# Designing a minibinder against a fimbrial protein

The target is a fimbrial protein from Enterobacteriaceae, a component of the hair-like fibres on the bacterial surface. Its binding site is a groove between two strands, one running through valines and a leucine, the other rich in alanines and aromatic residues.

Target sequence: MKKLMIASAIAMTMAAGSAMAADAGNQQNEIQFLGAVTEVTCDLDAVVDGAVNNVVQLGTVRKGENGQEKNIVLKAKAGTTCAGLDAKTATITFRGPLGANGLENTNGTAAGATVALVAKNSKTPDQSITKDLSQIDFQADKVNTEGYKLTAQLKSDVATGSAGTFESALAYAVTYQ

Starting binder, 75 residues: NIKVKILIFYAGIVDDDDDDGLELPELLFPNVEVDLLDPNGEFDYRRFDRESRRLIRRVRRQYRRLRRRLRRARQ

This is the structural model for those sequences.
């Protein structure tokens, strides 16, 4: 885990002042670390093809072509309604073999295959989940209504794609703040 | 409690219009529940990273076992 809270740099301290102005140097410019402290929890089910399922089967495609987008909805477990989420943000943190273009085929045999993952109804819509963006924010109370919507699309590269299987996995957790 | 969840992705890629040659096996993988709050009630990113890697390794082992079963069934 990376502790980035520090972008201090900034300048600031330029402090001008000469001798005393640099009091102890702890003035202002420190980046505030805002750890996620969640007092509300709401567990999620994944709904794929209309059923609760954590296996996303993307079907079969011809090498060098892309598959159809598959919808994945993360929402409150059946029979529950998670209270206290109005005006809160849900942050979903993803971990797994993410590359620049999405989920990598770490366990399958097909070369040149990736799964593009996109968060559709996030606060910034249509965010691609990649190694460079693996935390996505949603308006939290959507968990009780339409859910947090993702799409997954298998892509087989025209130049490098080969026949075989795509087999991979992605872990996630949600926090609310 | 905050839990580690997993999504498992599976697909086939074929050379030609050979639609009948690839069957996608059913994968059954139970969820693993691990509490991700530290003693102060904050999200424990280090534990999440560790448990995520463990869970993904378990999935990889299941895929290897599945491939061996499929190969043996075709012999």
């Amino acid at each position: 885990m990376k502790k980035l809270m520090i972008a201090s740099a900034i300048a600031m301290t330029m402090a001008a002042g000469s001798a005393m102005a640099a009091d102890a140097g702890n003035q202002q410019n420190e980046i505030q670390f805002l750890g996620a402290v969640t007092e509300v929890t709401c567990d999620l089910d994944a709904v794929v093809d209309g059923a609760v399922n954590n296996v996303v089967q993307l079907g079969t495609v011809r090498k060098g072509e892309n598959g159809q987008e598959k919808n994945i909805v993360l929402k409150a477990k059946a029979g529950t309604t998670c209270a206290g989420l109005d005006a809160k943000t849900a942050t979903i943190t993803f971990r797994g073999p993410l590359g620049a273009n999405g989920l990598e085929n770490t366990n399958g045999t097909a070369a040149g295959a990736t799964v593009a993952l996109v968060a559709k109804n996030s606060k910034t819509p249509d965010q691609s989940i990649t190694k460079d963006l693996s935390q996505i924010d949603f308006q939290a109370d959507k968990v009780n209504t339409e859910g947090y919507k993702l799409t997954a699309q298998l892509k087989s590269d025209v130049a490098t794609g080969s026949a075989g299987t795509f087999e991979s996995a992605l872990a996630y957790a949600v926090t609310y703040q | 409690n905050i839990k580690v969840k997993i999504l498992i992705f599976y697909a086939g890629i074929v050379d030609d219009d050979d639609d009948d040659g690839l069957e996608l096996p059913e994968l059954l993988f139970p969820n693993v529940e691990v509490d991700l709050l530290d003693p102060n009630g904050e999200f424990d990113y280090r534990r999440f990273d560790r448990e995520s890697r463990r869970l993904i390794r378990r999935v990889r082992r299941q895929y290897r076992r599945l491939r061996r079963r499929l190969r043996r069934a075709r012999q």

The binder lays its first strand in the groove, pairing its backbone with target N54 to K63 on one side and G164 to Y172 on the other. Its helix lies across target R95, N107 and E167. Every structure and binding effect here is computed, and none is measured.

Each trial makes replacements in the best binder so far, called the reference, and is compared with it.

## Trial 1: F43K and Y63E

Binder F43, in a loop, rests on target A173 and T175, while Y63, in the helix, lies against target E167. What these replacements do, basically, is reduce predicted binding. Neither new residue keeps a steady contact, and the binder shifts. Trading aromatic rings for charges probably costs packing, though the two effects cannot be separated.

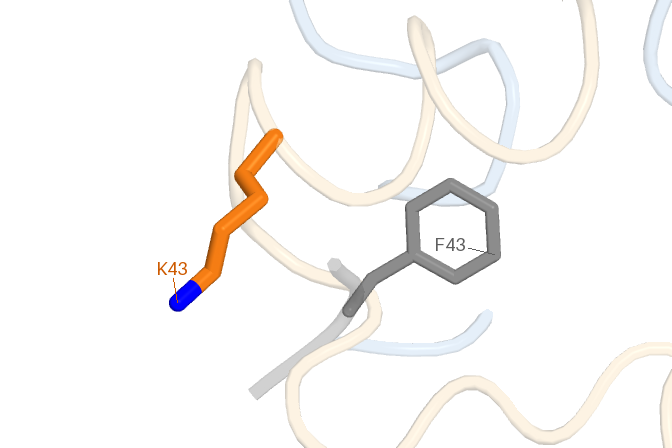
F43K, with the old binder laid onto the new pose and the old side chain gray, the new orange; target residues, blue in these close-ups, are too distant to appear. Throughout, dashed lines are the polar contacts of just the one model drawn; the text follows the consensus of the predictions, so the two can differ.

## Trial 2: Y45K

Binder Y45, in the helix, hydrogen-bonds to target Q135. Honestly, the Y45K mutant looks like a step backward in the prediction. The bond disappears and the lysine sits near target R95, so repulsion between positive charges may add to the loss.

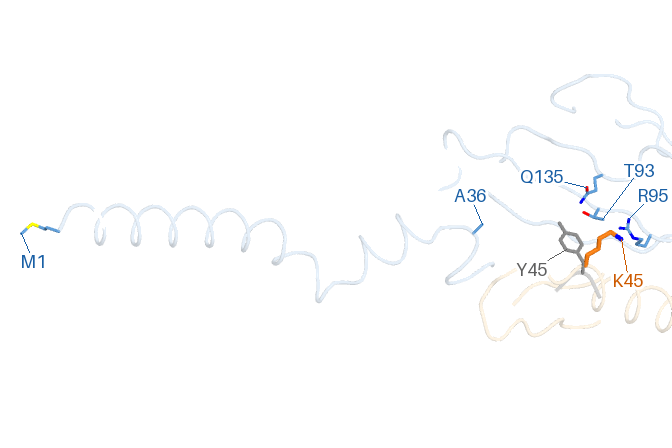
Y45K with target T93, R95 and Q135.

## Trial 3: R67L

Further along the helix, binder R67 forms a salt bridge with target E167 and a hydrogen bond to the backbone of N107. On the matter of R67L, predicted binding suffers. Leucine only grazes E167. It can supply neither polar interaction, which likely explains the drop.

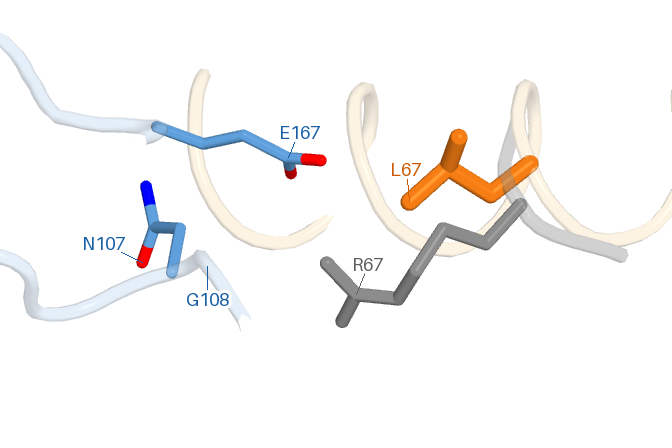
R67L with target N107, G108 and E167.

## Trial 4: L7V and Y10D

In the binder's strand, L7 touches target I72 and Y172, and Y10 lies against E167. Carrying L7V and Y10D, the binder is expected to attach about as firmly as the reference. Valine no longer reaches I72, and aspartate brings a like charge near E167. Both keep their backbone hydrogen bonds, which may be why the pair is tolerated.

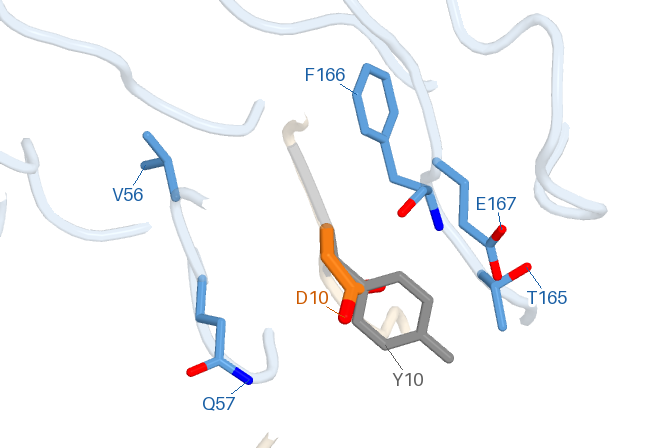
Y10D with target Q57, T165 and E167.

## Trial 5: F9H

Binder F9 points from the strand into a pocket of target V56, I72, L103, V115, L117, A152 and F166. The sequence containing F9H is predicted to bind far more loosely. Histidine keeps the backbone pairing with target S168 and touches L58, but loses I72, V115, L117 and A152. A smaller, polar ring probably underfills this oily pocket and is costly to remove from water.

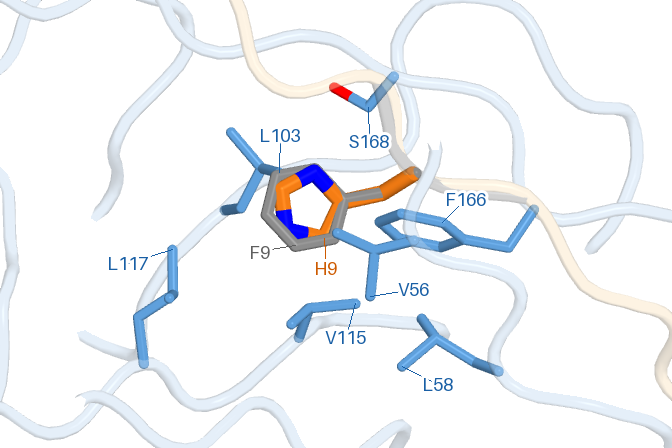
F9H with target V56, L103, V115, L117 and F166.

## Trial 6: D15E and F29A

Binder D15, just past the strand, forms a salt bridge with target K63, and loop residue F29 bonds to target N54 through its backbone. The modelled complex bearing D15E and F29A is likely no tighter or looser than the reference. Glutamate preserves the bridge and adds contact with target A163, while alanine retains the backbone bond, so little of substance seems to change.

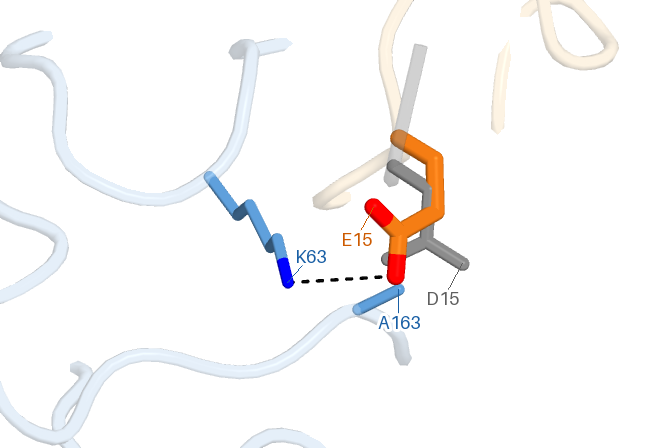
D15E with target K63 and A163.

## Trial 7: N1Q and I8S

Binder N1 brushes target T41. I8 pairs its backbone with target N54 and V56 and leans on V55. What N1Q and I8S do, basically, is leave predicted binding as it was. Glutamine remains peripheral, and serine keeps the pairing while exchanging the V55 contact for a hydrogen bond to the N54 backbone. Position 8 apparently needs no large hydrophobic side chain.

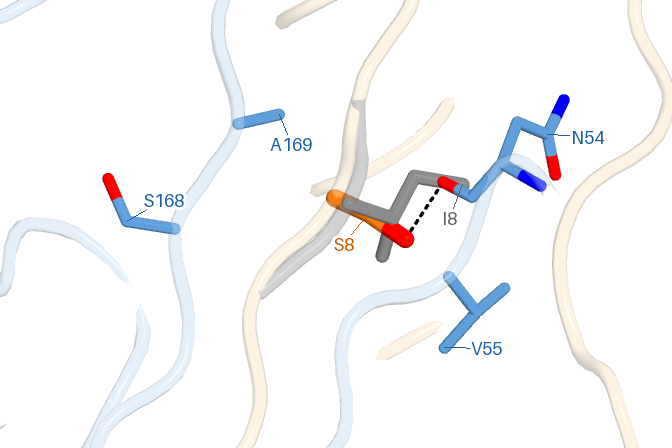
I8S with target N54 and V55.

## Trial 8: V4Y

Binder V4, just before the strand, makes only glancing contact with target A171 and Y172. Honestly, the V4Y mutant looks like an improvement in predicted binding. Tyrosine lies against target R95, A171, Y172 and A173, and its broad ring probably covers surface that valine cannot reach. V4Y is carried forward in the new reference.

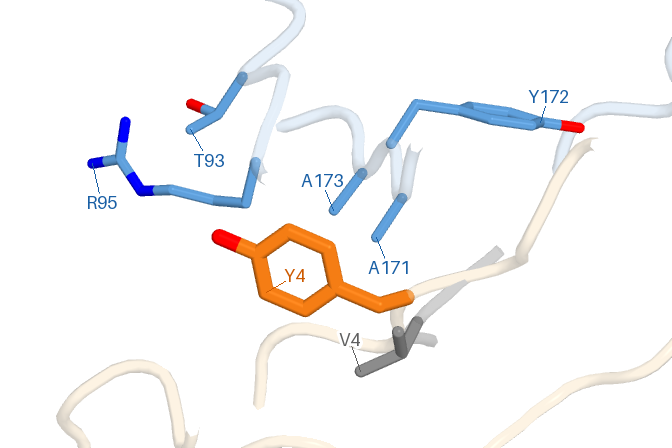
V4Y with target R95, A171, Y172 and A173.

## Trial 9: G12E and D19P

Binder G12 pairs its backbone with target G59 and V61, while D19, in a loop, has no lasting contact. On the matter of G12E and D19P, computed binding is essentially unaffected. Glutamate keeps the pairing and proline stays clear of the target, suggesting that neither side chain contributes much.

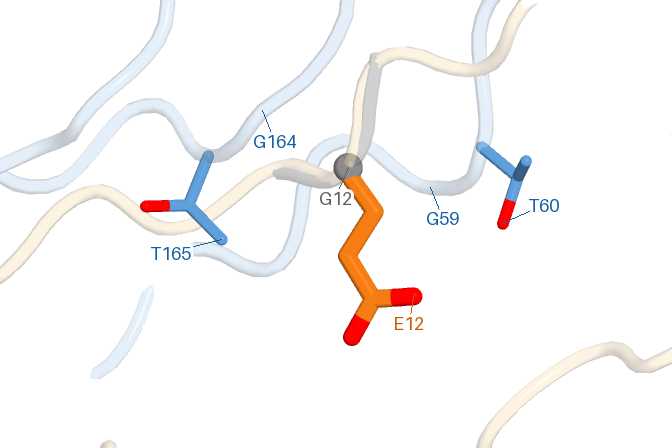
G12E with target G59, T60, G164 and T165.

## Trial 10: L22M

Binder L22, in a loop, only just reaches target T60. Carrying L22M, the binder is predicted to attach with much the same firmness. Methionine touches target T165 and its backbone bonds to T60, but these loop contacts seem to add little.

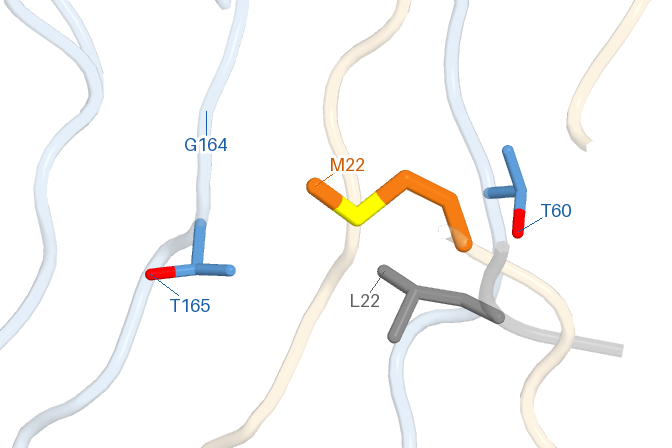
L22M with target T60, G164 and T165.

## Trial 11: A11T and F43E

Binder A11 faces into the groove against target L58 and L154, and F43 now rests on target R95 and A171. The sequence containing A11T and F43E is expected to bind more loosely. Threonine hydrogen-bonds to the backbone of target G59 but loses L154, and neighbouring binder G12 loses its own bond to G59. Glutamate holds no steady contact. Disturbed strand pairing, the missing ring, or both could be responsible.

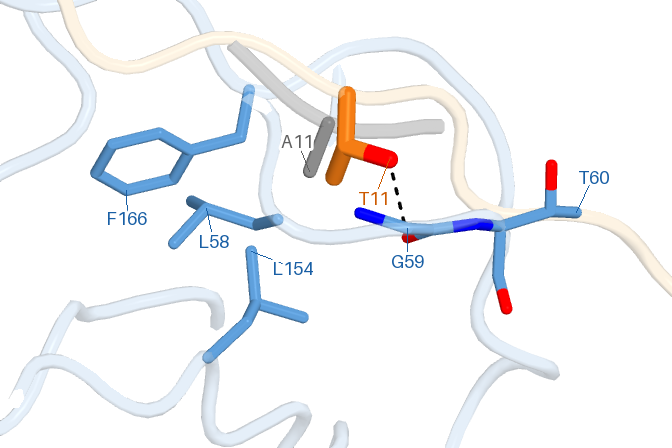
A11T with target L58, G59, L154 and F166.

## Trial 12: I8V and N31Q

Binder I8 pairs its backbone with target N54 and V56, and loop residue N31 hydrogen-bonds to target D45. The modelled complex bearing I8V and N31Q is likely tighter than the reference. Valine keeps the pairing, and glutamine leaves D45 to lie against N54.

Salt bridges also form from binder D19 to target R62 and from binder E26 to target K70. Both appear in trial 11 too, however, so they do not by themselves explain the gain. Neither replacement can be credited alone, and both enter the new reference.

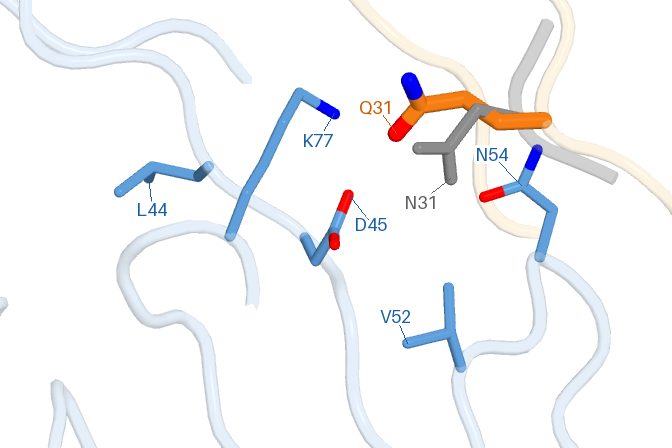
N31Q with target D45, V52 and N54.

## Trial 13: G12E

Binder G12, still paired with target G59 and V61, is now replaced on its own. What G12E does, basically, is leave predicted binding unchanged. The backbone bonds persist and the side chain finds no partner, so there appears to be room here but little to gain from glutamate.

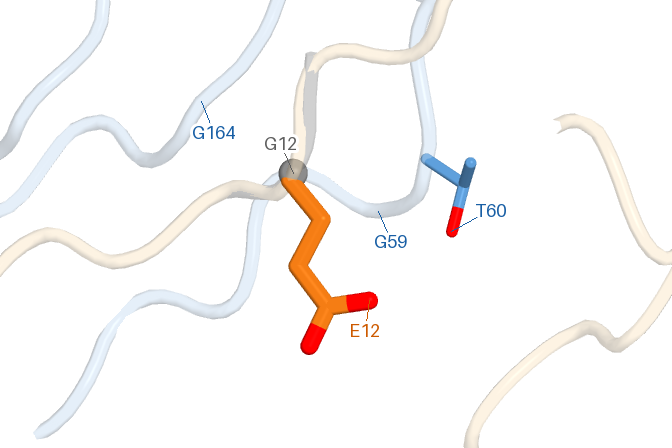
G12E with target G59, T60 and G164, the old binder laid onto the new pose.

## Trial 14: D15S

Binder D15 lies against target K63 and pairs with its charge. Honestly, the D15S mutant looks like a wash in the prediction. Serine keeps the contact without the salt bridge. That bridge seems dispensable, perhaps because water competes well for charges at the edge of an interface.

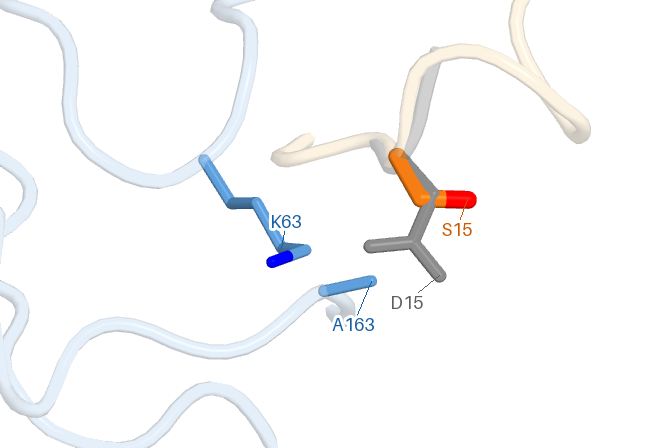
D15S with target K63 and A163.

## Trial 15: F9A and P30D

Binder F9 occupies the target's hydrophobic pocket, and loop residue P30 bonds through its backbone to target N54. On the matter of F9A and P30D, predicted binding suffers greatly. Of the pocket residues, alanine touches only F166, and aspartate has no stable contact. The binder shifts, and its Y4 leaves target R95, A171 and Y172. Given F9H, the emptied pocket is the likelier cause, though P30D may contribute.

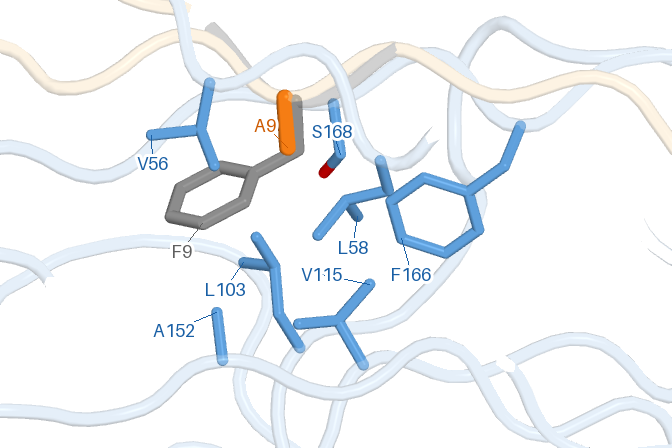
F9A with target V56, L103, V115, A152 and F166.

## Trial 16: E26M

Binder E26, in a loop, forms a salt bridge with target K70 while sitting near the like charge of target D49. Carrying E26M, the binder is expected to attach far less firmly. Methionine merely brushes target Q57, the binder moves, and its Y4 again loses target R95, A171 and Y172. The bridge may help hold the loop and the wider pose, although contacts alone do not fully explain so large a loss.

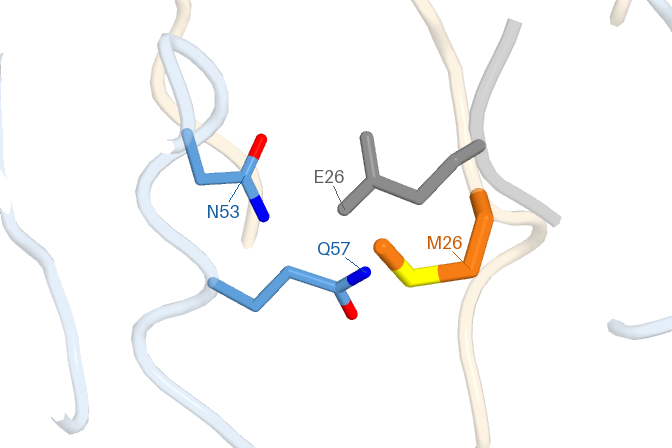
E26M with target N53 and Q57, the old binder laid onto the new pose.

## Trial 17: G12E and Y63N

Binder G12 pairs with target G59 and V61, and helix residue Y63 now lies against target Q57. The sequence containing G12E and Y63N is predicted to bind about as tightly as the reference. The pairing holds, and asparagine hydrogen-bonds to Q57, perhaps making up for the lost packing. Position 63 does not seem to need a ring in this pose.

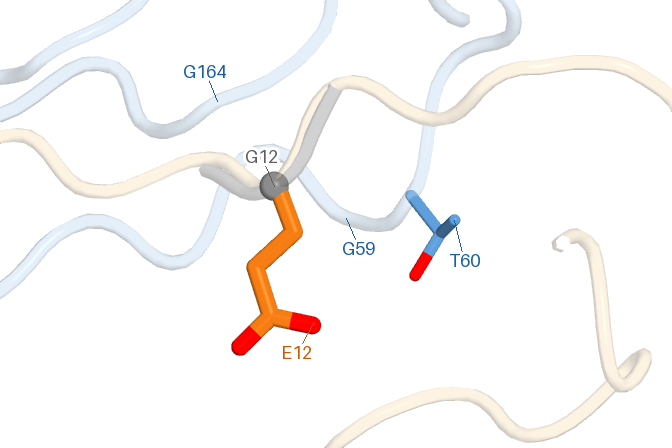
G12E with target G59, T60 and G164.

## Trial 18: K5F and G12E

Binder K5, opening the strand, forms a salt bridge with target D43, bonds to the L44 backbone, and sits near the like charge of K77. It also packs and pairs with Y172, while binder G12 pairs with target G59 and V61. The modelled complex bearing K5F and G12E is likely no different in tightness from the reference. Phenylalanine retains only the Y172 interactions, and glutamate keeps its pairing. Binder K3 takes over the bridge to D43, which may offset the loss.

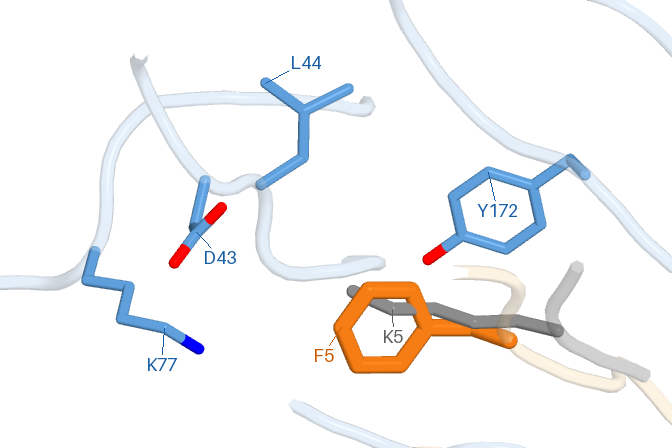
K5F with target D43, L44, K77 and Y172.

## The final design

The best design is the reference from trial 12, carrying V4Y, I8V and N31Q. It is predicted to bind better than the starting binder, and its interface is modelled with confidence.

Final sequence: NIKYKILVFYAGIVDDDDDDGLELPELLFPQVEVDLLDPNGEFDYRRFDRESRRLIRRVRRQYRRLRRRLRRARQ

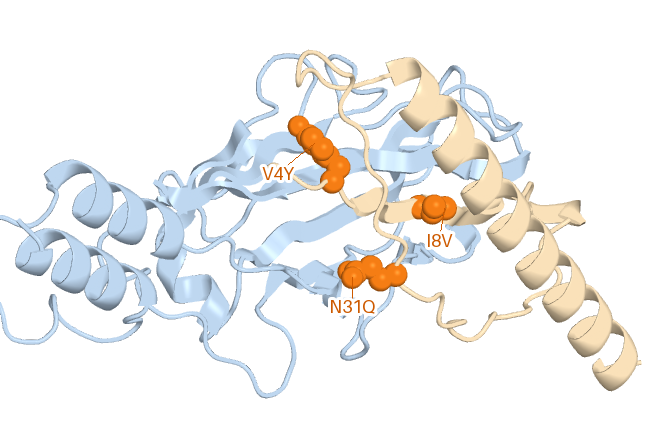
The final complex, with the target pale blue, the binder pale orange and the side chains that differ from the start as orange spheres.

## What this target wants from a binder

The predictions favor a strand that pairs with both edges of the groove and places a large hydrophobic side chain, here F9, in the pocket around target V56, L103, V115 and F166. They also favor a broad ring at binder position 4, covering target R95 and A171 to A173, and an acidic residue at 26, facing target K70. V8 and Q31 are favored as a pair.

Binder positions 5, 8, 10, 12 and 15 tolerate the replacements tried with little predicted change, the strand positions probably because their backbone does much of the work. Keeping a small A11 and an aromatic F43 is prudent, though neither is tested alone. In the starting pose, the predictions favor Y45 and R67 for their polar contacts, although neither holds a steady contact in the final model.

Above all, the predictions argue against a small or polar residue at binder position 9, losing the acid at 26 to a hydrophobic residue, and placing a positive charge at 45 beside target R95.